# Substitutions in a minibinder against a Clostridium 2'-5' RNA ligase family protein

The target is a 2'-5' RNA ligase family protein from Clostridium.

Target sequence: MYAVDLFLDEKSSEYIKSIWRELSKNKIGSGLDNVKLLEPHITLAIYDEINNLDDFINRLRDFSKGLKSMKSRFDILGSFPTTGTCLISPMITEEILSMHRDFYKVMKDYDYSAREFYKPERWNPHCSLASGLSLEELKKVLDYALNVFVPFEGAFYGIGLYDLKTDKLGKVIKSKRLF

Starting binder sequence: SFTLQFDEDDTDEEILRDLKIVAANALGASYSELSPEQKAAVRKFAEFAIANRGKIVVDYGPPKDGLLPVSPDNIRIVIRNDGNRLRLELERDR

Modelled complex:
């Protein structure tokens, strides 16, 4: 499974990592602070397969050269109940939506394995605080986050490609950054 | 920069694939655009990594003046964009 991720500026990333650490300190959450080399991010796309990884990365490199820093305010705390995800979300600007559509135009040949809820018109951009939680675990994380989360101004600063290994439940167990 | 680590669950093919990608990215290119000499160097690094699973960490991207993060439990390989050459540098854990 491959994910294309946008990264946040260093200050925003450190703040989100501090929340990840506090969740683990309180024995709640999903241990994102313990995943080696995991950085706070927004996922643009997930591909179950990439049949020509060299070509994909060439297109991604060219796309990244034209990628401008995009500012947004992170002021939404929420959840995806069906995946047990606690998240924060940026304000959805036309600049972000336009960049996202342009990415899918460049990668059109790879749409055959692209997951639907990351495609244009179906995308809810988010940064995870925890994922794969039971309902009761999710309630505890949301209760904690509602008491500590402070909205912030951030910027998207880079793009990467990850090769993700998952278990039978879809939990990420291993991550390699390829770009 | 970012770090790539291999373990016993990584196949020889995955290690070769990942090092091809990492080396090409460090040079700002795709693997197919590398010279025969650069491709040969990548294969040598892959053979070394395959032989040393669980002991090898590849740290790649633009490194700061040759400084490497040192882990007491890991040997690090640095891929440098230095005159379009790739370097293998090993640091002892202890």
């Amino acid at each position: 499974m491959y994910a294309v991720d946008l990264f946040l500026d260093e200050k925003s990333s450190e703040y989100i990592k501090s929340i990840w650490r506090e969740l683990s300190k309180n024995k709640i959450g999903s241990g994102l602070d313990n995943v080696k080399l995991l950085e706070p991010h927004i996922t643009l796309a997930i591909y179950d397969e990439i049949n020509n990884l060299d070509d994909f990365i060439n297109r991604l490199r060219d796309f990244s050269k034209g990628l401008k820093s995009m500012k947004s305010r992170f002021d939404i705390l929420g959840s995806f109940p069906t995946t047990g995800t606690c998240l924060i979300s940026p304000m959805i600007t036309e600049e972000i939506l336009s960049m996202h559509r342009d990415f899918y135009k460049v990668m059109k040949d790879y749409d055959y394995s692209a997951r639907e809820f990351y495609k244009p018109e179906r995308w809810n951009p988010h940064c995870s605080l925890a994922s794969g939680l039971s309902l009761e675990e999710l309630k505890k994380v949301l209760d904690y986050a509602l008491n500590v989360f402070v909205p912030f101004e951030g910027a998207f600063y880079g793009i990467g490609l990850y090769d993700l290994k998952t278990d039978k439940l879809g939990k990420v167990i291993k991550s390699k950054r390829l770009f | 920069s970012f770090t790539l680590q291999f373990d016993e669950d990584d196949t020889d093919e995955e290690i070769l694939r990942d090092l091809k990608i990492v080396a090409a990215n460090a040079l700002g290119a795709s693997y197919s655009e590398l010279s025969p000499e650069q491709k040969a160097a990548v294969r040598k690094f892959a053979e070394f990594a395959i032989a040393n699973r669980g002991k090898i960490v590849v740290d790649y991207g633009p490194p700061k003046d040759g400084l490497l993060p040192v882990s007491p439990d890991n040997i690090r390989i640095v891929i440098r964009n230095d005159g379009n050459r790739l370097r293998l540098e090993l640091e002892r854990d202890r």

All structures and outcomes described here are computational predictions rather than measurements.

## Step 1: P69M

P69M replaces a binder loop proline, whose contacts are unknown because the starting design cannot be placed reliably on the target. The predicted complex is likely no tighter or looser than with the parent sequence, the best design so far. The placement remains uncertain with the more flexible methionine, and Pro69 stays.

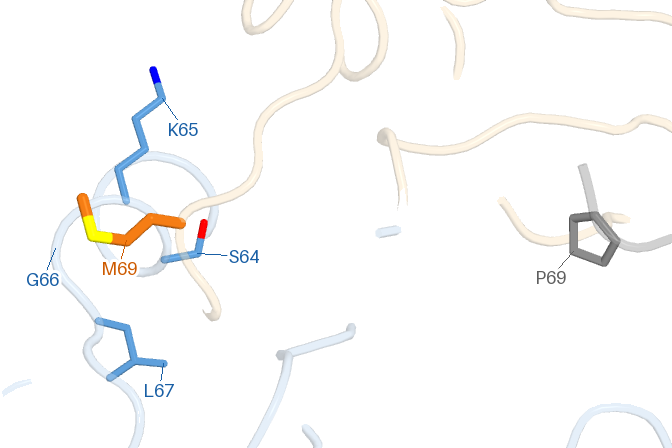
P69M near target Ser64, Lys65, Gly66 and Leu67, with the old binder laid onto the new pose, the old side chain gray, the new one orange and target residues blue. In every panel, a dashed line is a polar contact in that particular model; the text follows the consensus of the predictions, so the two can differ.

## Step 2: F2H

F2H changes a loop phenylalanine near the binder's amino terminus, again without assignable contacts. The substitution seems not to matter for predicted binding. The smaller, more polar histidine leaves the binding mode unresolved and is not retained.

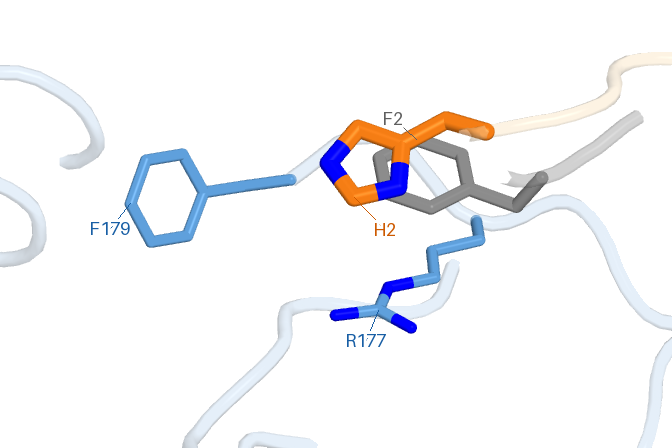
F2H with target Arg177 and Phe179.

## Step 3: S30K

S30K replaces binder Ser30, a loop residue with no established partners, with a long, positively charged side chain. The substitution greatly enhances predicted affinity for the target. The binder now adopts a defined pose, in which Lys30 lies against Asp54 and Asn58 of a target helix and forms a salt bridge with Asp55. Lysine's reach and charge plausibly suit this acidic patch. S30K is carried forward.

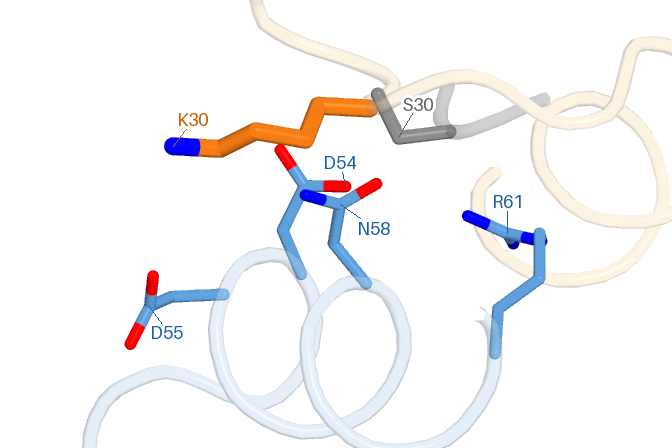
S30K with target Asp54, Asp55, Asn58 and Arg61.

## Step 4: A29V

A29V enlarges the adjacent binder loop residue, Ala29, which only grazes target Asn58 and Arg61. Checked in silico, the change looks like a wash. Valine makes the same marginal contacts, suggesting that its extra bulk finds little to rest against. Ala29 stays.

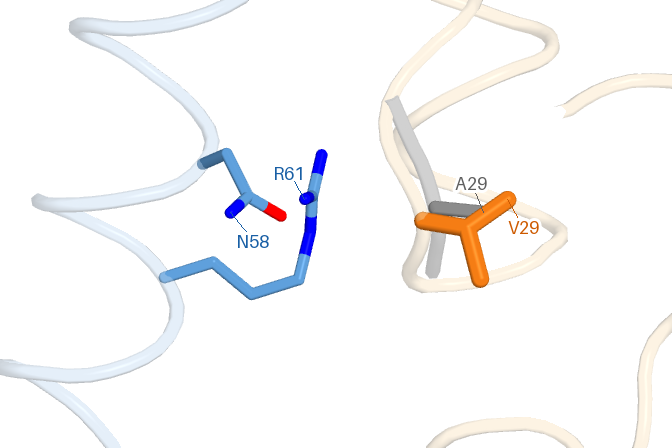
A29V with target Asn58 and Arg61.

## Step 5: I21L

I21L alters the binder's first helix, where Ile21 contacts target Ile57 and Leu178. Upon this substitution, the complex is predicted to form more readily. Leu21 keeps Ile57 and exchanges Leu178 for Leu53 and Asp54. Binder Asp18 now meets Leu178, while binder Asn25 trades a hydrogen bond to the Leu178 backbone for packing against Ile57 and Phe179.

Because the two side chains are isomers, the gain probably reflects shape: leucine branches farther from the backbone and may fit the target helix better. I21L joins the parent sequence.

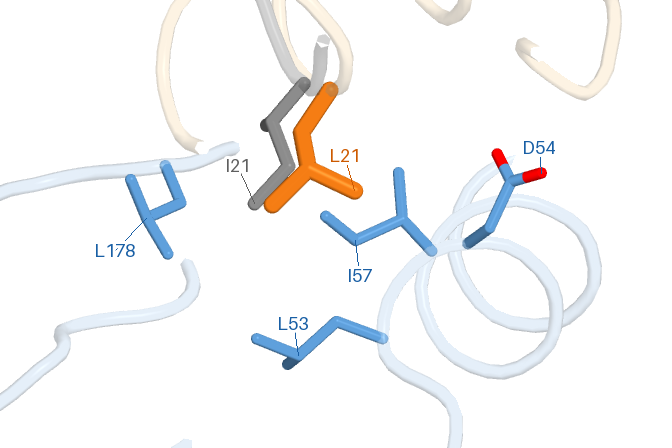
I21L with target Leu53, Asp54, Ile57 and Leu178.

## Step 6: F2Y+L21G

F2Y adds a hydroxyl to binder Phe2, which rests on target Arg177, Leu178 and Phe179, while L21G removes the side chain contacting Leu53, Asp54 and Ile57. Of the two designs, the parent sequence is by far the better predicted binder, and it is kept. The variant has no reliable placement. Glycine sacrifices hydrophobic packing and tends to destabilize helices, making it a plausible cause, although the tyrosine's effect cannot be separated.

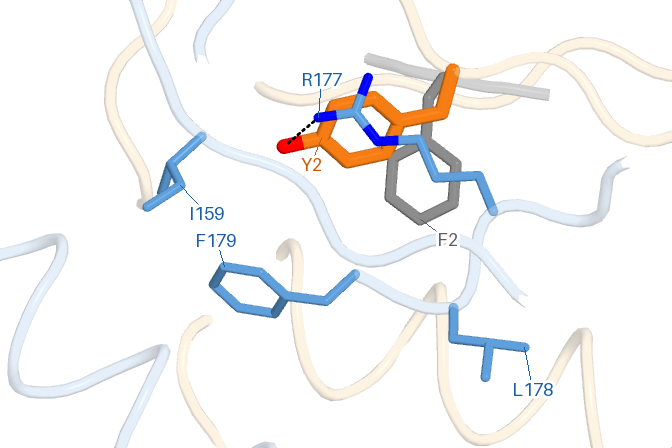
F2Y with target Ile159, Arg177, Leu178 and Phe179.

## Step 7: L4F+A29K

L4F enlarges Leu4 in the binder's first strand, which lies against target Lys176, and A29K adds a charge where alanine brushes target Asn58 and Arg61. The modelled complex is likely looser than with the parent sequence. Both new residues keep the old partners, so the contacts do not explain the loss, and neither substitution is isolated. The pair is discarded.

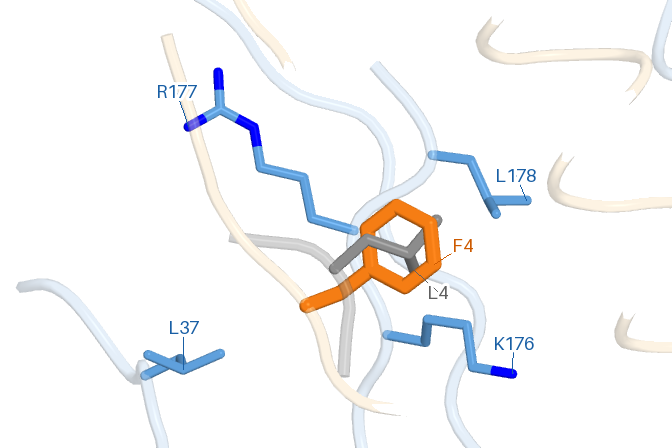
L4F with target Leu37, Lys176, Arg177 and Leu178.

## Step 8: D7Y+E14S

D7Y+E14S removes the charges of binder Asp7, in a loop, and Glu14, in the first helix, which form salt bridges with target Lys174 and Lys165, respectively. The pair seems to make no difference to predicted binding.

Tyr7 lies along target Lys174 and Lys176 and hydrogen-bonds to the Ser175 backbone, Ser14 just reaches Lys176, and binder Asp9 takes up a salt bridge with Lys174. These gains may offset the lost ion pairs. The parent sequence is unchanged.

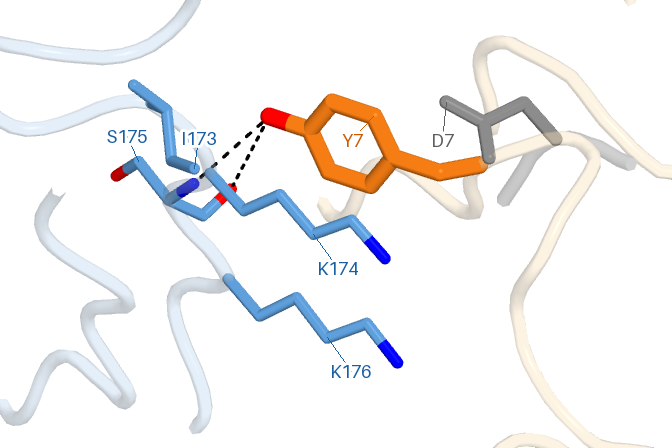
D7Y with target Ile173, Lys174, Ser175 and Lys176.

## Step 9: F2H+T3I

F2H+T3I replaces binder Phe2, which contacts target Arg177, Leu178 and Phe179, and Thr3, a first-strand residue touching target Leu37. Together, the substitutions enhance predicted affinity. His2 retains only Arg177, and Ile3 stays against Leu37. Elsewhere, the backbone of binder Ser1 gains a hydrogen bond to Arg177, and binder Tyr60 bonds to the backbone of Arg177 and Phe179.

Isoleucine may suit the nonpolar Leu37 better, while histidine may leave room for neighbours to approach the target strand. F2H alone is neutral in step 2, but that binder lacks a defined pose, so neither substitution can take the credit. Both are carried forward.

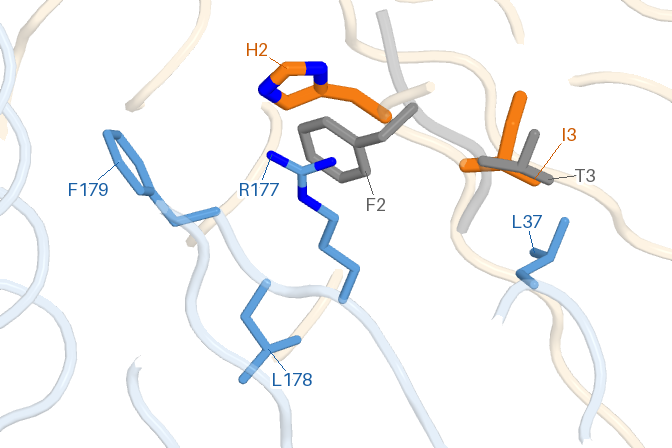
F2H+T3I with target Leu37, Arg177, Leu178 and Phe179.

## Step 10: D9K+L21F

D9K reverses the charge of a binder loop residue at the edge of target Lys174, and L21F enlarges the leucine seated against Leu53, Asp54 and Ile57. In silico, the pair looks like a severe downgrade. The binder no longer settles into a dependable pose. Phenylalanine may be too bulky, or Lys9 may be repelled by the basic surface, but the two effects cannot be distinguished. Neither substitution is kept.

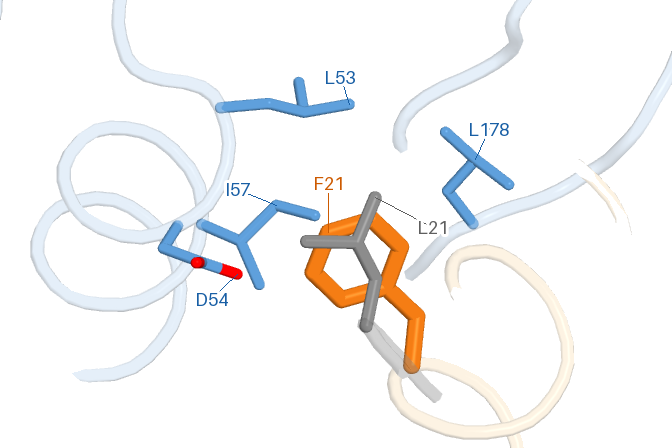
L21F with target Leu53, Asp54, Ile57 and Leu178.

## Step 11: D10Q

D10Q neutralizes binder Asp10, a loop residue forming salt bridges with target Lys174 and Lys176. Upon this change, the complex is predicted to form much less readily. Gln10 only skims Lys176, binder Val22 leaves Leu178, and binder Tyr60 loses its bond to the Phe179 backbone.

A new backbone hydrogen bond from binder Ala29 to target Arg61 and a salt bridge from binder Lys30 to Asp55 apparently cannot compensate. The negative charge probably anchors this loop to the target lysines, and Asp10 stays.

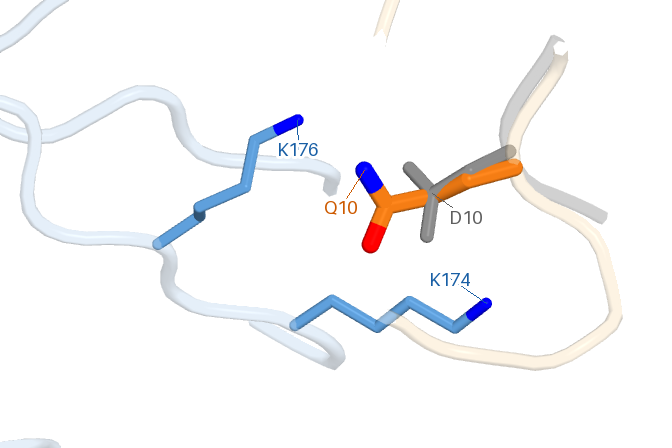
D10Q with target Lys174 and Lys176.

## Step 12: N25E

N25E places an acid in the binder's first helix, where Asn25 hydrogen-bonds to target Arg61 and rests against Phe179. Between the parent sequence and the variant, the prediction strongly favors the parent, which is retained.

Glu25 forms a salt bridge with Arg61 and still meets Phe179, but the backbones of binder Gly28 and Ser32 lose their hydrogen bonds to Arg61 and Asp54, respectively. The longer side chain may gain its ion pair at the cost of displacing the following loop.

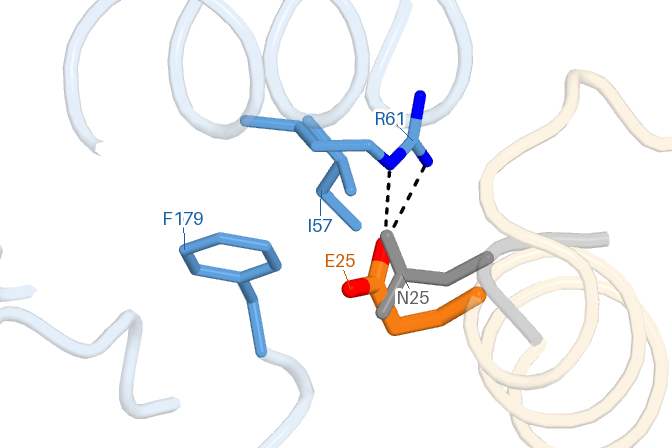
N25E with target Ile57, Arg61 and Phe179.

## Step 13: D10E+Y60F

D10E lengthens the binder acid paired with target Lys174 and Lys176. Y60F removes the hydroxyl of binder loop residue Tyr60, which contacts Leu178 and bonds to the backbone of Arg177 and Phe179. The resulting complex is expected to be looser than with the parent sequence.

Glu10 preserves the salt bridges, whereas Phe60 makes no lasting contact and binder Ser1 loses its bond to Arg177. This points toward the missing hydroxyl, although glutamate may also contribute. The pair is rejected.

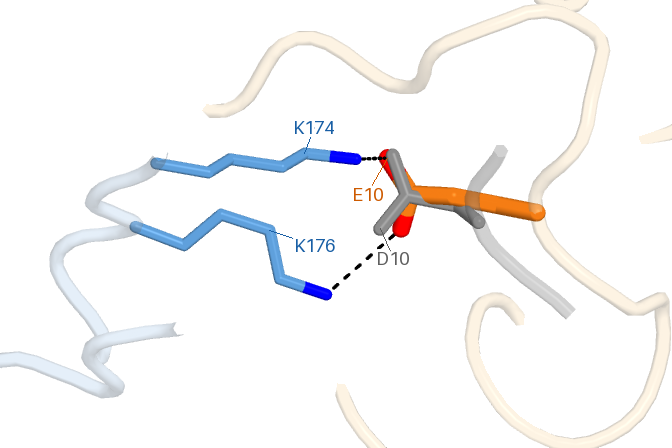
D10E with target Lys174 and Lys176.

## Step 14: K30S

K30S restores the original serine in place of binder Lys30, which now lies against target Asp54 and Asn58 without bridging to Asp55. The reversion seems to hurt predicted binding. Ser30 scarcely reaches Asp54, and binder Ser32 loses its backbone bond to that residue, although binder Ala29 gains one to Arg61. Together with step 3, this suggests that lysine helps through its length and packing, even without a salt bridge. Lys30 stays.

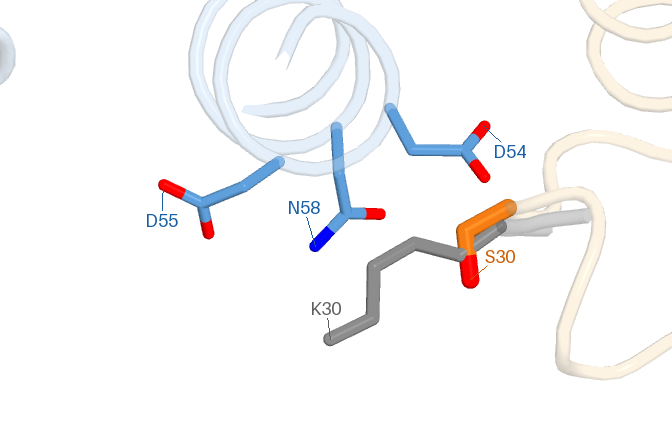
K30S with target Asp54, Asp55 and Asn58.

## Step 15: Q5F

Q5F introduces an aromatic ring into the binder's first strand, where Gln5 lightly touches target Lys36 and Lys176. The substitution is neutral with respect to predicted affinity. Phe5 leans against Lys36, but this contact is perhaps too peripheral to add much. Gln5 is retained.

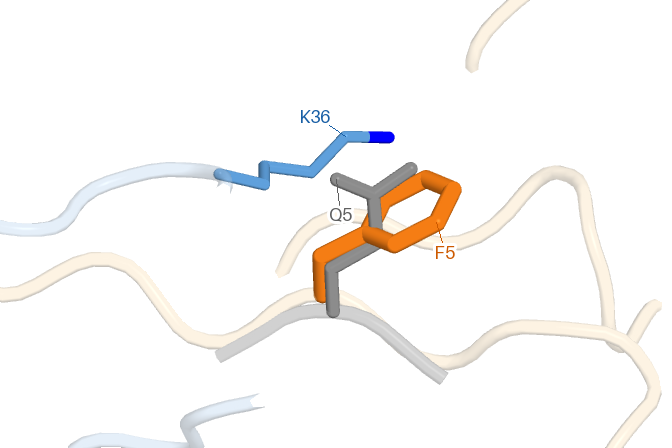
Q5F with target Lys36.

## Step 16: E14Y

E14Y replaces binder Glu14, which pairs with target Lys165 but also sits near the similarly charged Asp163. Evaluated computationally, the change looks like a downgrade. Tyr14 makes only glancing contact with Lys176, and binder Ser1 loses its bond to Arg177.

Losing the salt bridge may outweigh any relief of repulsion. Step 8 removes the same bridge without a net penalty, however, so compensation there or tyrosine's bulk here may account for the difference. Glu14 stays.

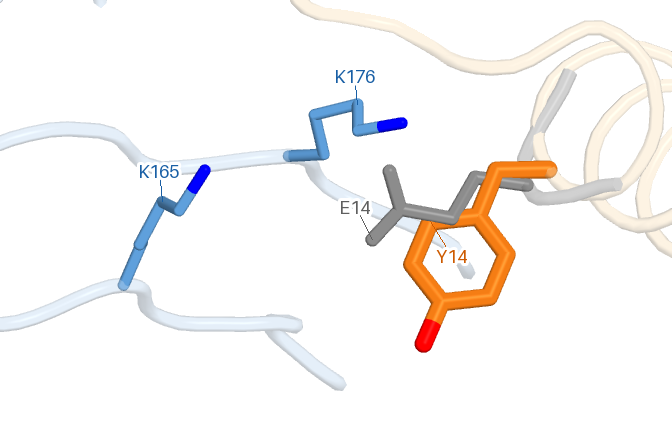
E14Y with target Lys165 and Lys176.

## Step 17: L4R

L4R puts a positive charge on the binder strand where Leu4 rests against target Lys176. With this substitution, the modelled complex forms far less readily. Arg4 still contacts Lys176 and bonds to the Arg177 backbone, but it brings like charges together. Binder Ser1 and Tyr60 lose their bonds to Arg177, and binder Val22 parts from Leu178. Repulsion and crowding probably disturb the fit, and Leu4 is kept.

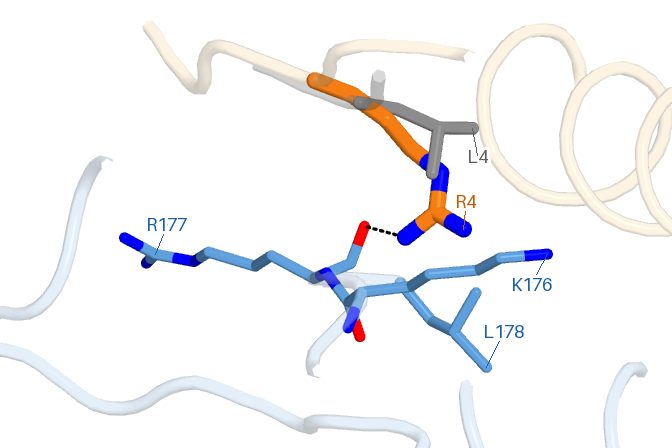
L4R with target Lys176, Arg177 and Leu178.

## F2H+T3I+I21L+S30K

The best design overall combines the substitutions from steps 3, 5 and 9. It has a confidently modelled interface and is predicted to bind far better than the starting design.

Final binder sequence: SHILQFDEDDTDEEILRDLKLVAANALGAKYSELSPEQKAAVRKFAEFAIANRGKIVVDYGPPKDGLLPVSPDNIRIVIRNDGNRLRLELERDR

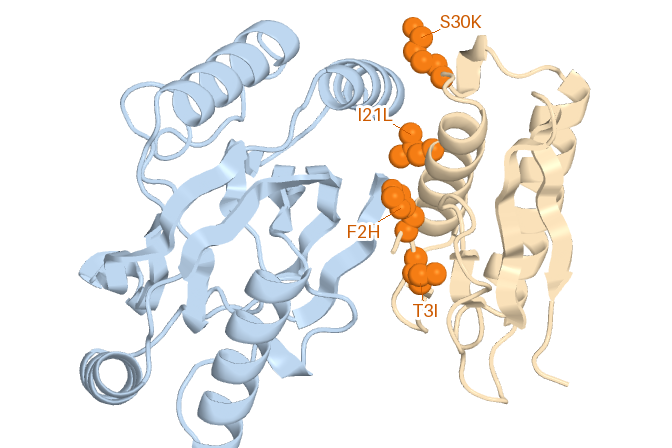
The final complex, with the target pale blue, the binder pale orange and side chains that differ from the start as orange spheres.

Along the target helix from Leu53 to Arg61, the predictions favor a binder with leucine at position 21, a short neutral amide at 25 and a long, basic side chain at 30. Backbone hydrogen bonds from binder Gly28, Tyr31 and Ser32 complete this patch.

Along the basic target strand from Lys174 to Phe179, they favor an acid at binder position 10, leucine at 4 and probably a hydrogen-bonding tyrosine at 60. Binder Asp7, Asp18 and Val22 also engage this strand, while Glu14 and Arg17 pair with nearby target Lys165 and Asp163. Binder His2 and Ile3 are favored as a pair, against target Arg177 and Leu37.

The predictions disfavor neutralizing binder position 10, or placing arginine at 4, tyrosine at 14 or glutamate at 25. Glycine or phenylalanine at 21 is also suspect, though each appears only in a double substitution. Extra hydrophobic bulk at 5 or 29 offers no computed gain, and a new salt bridge or hydrogen bond is unlikely to help if it disrupts the contacts around it.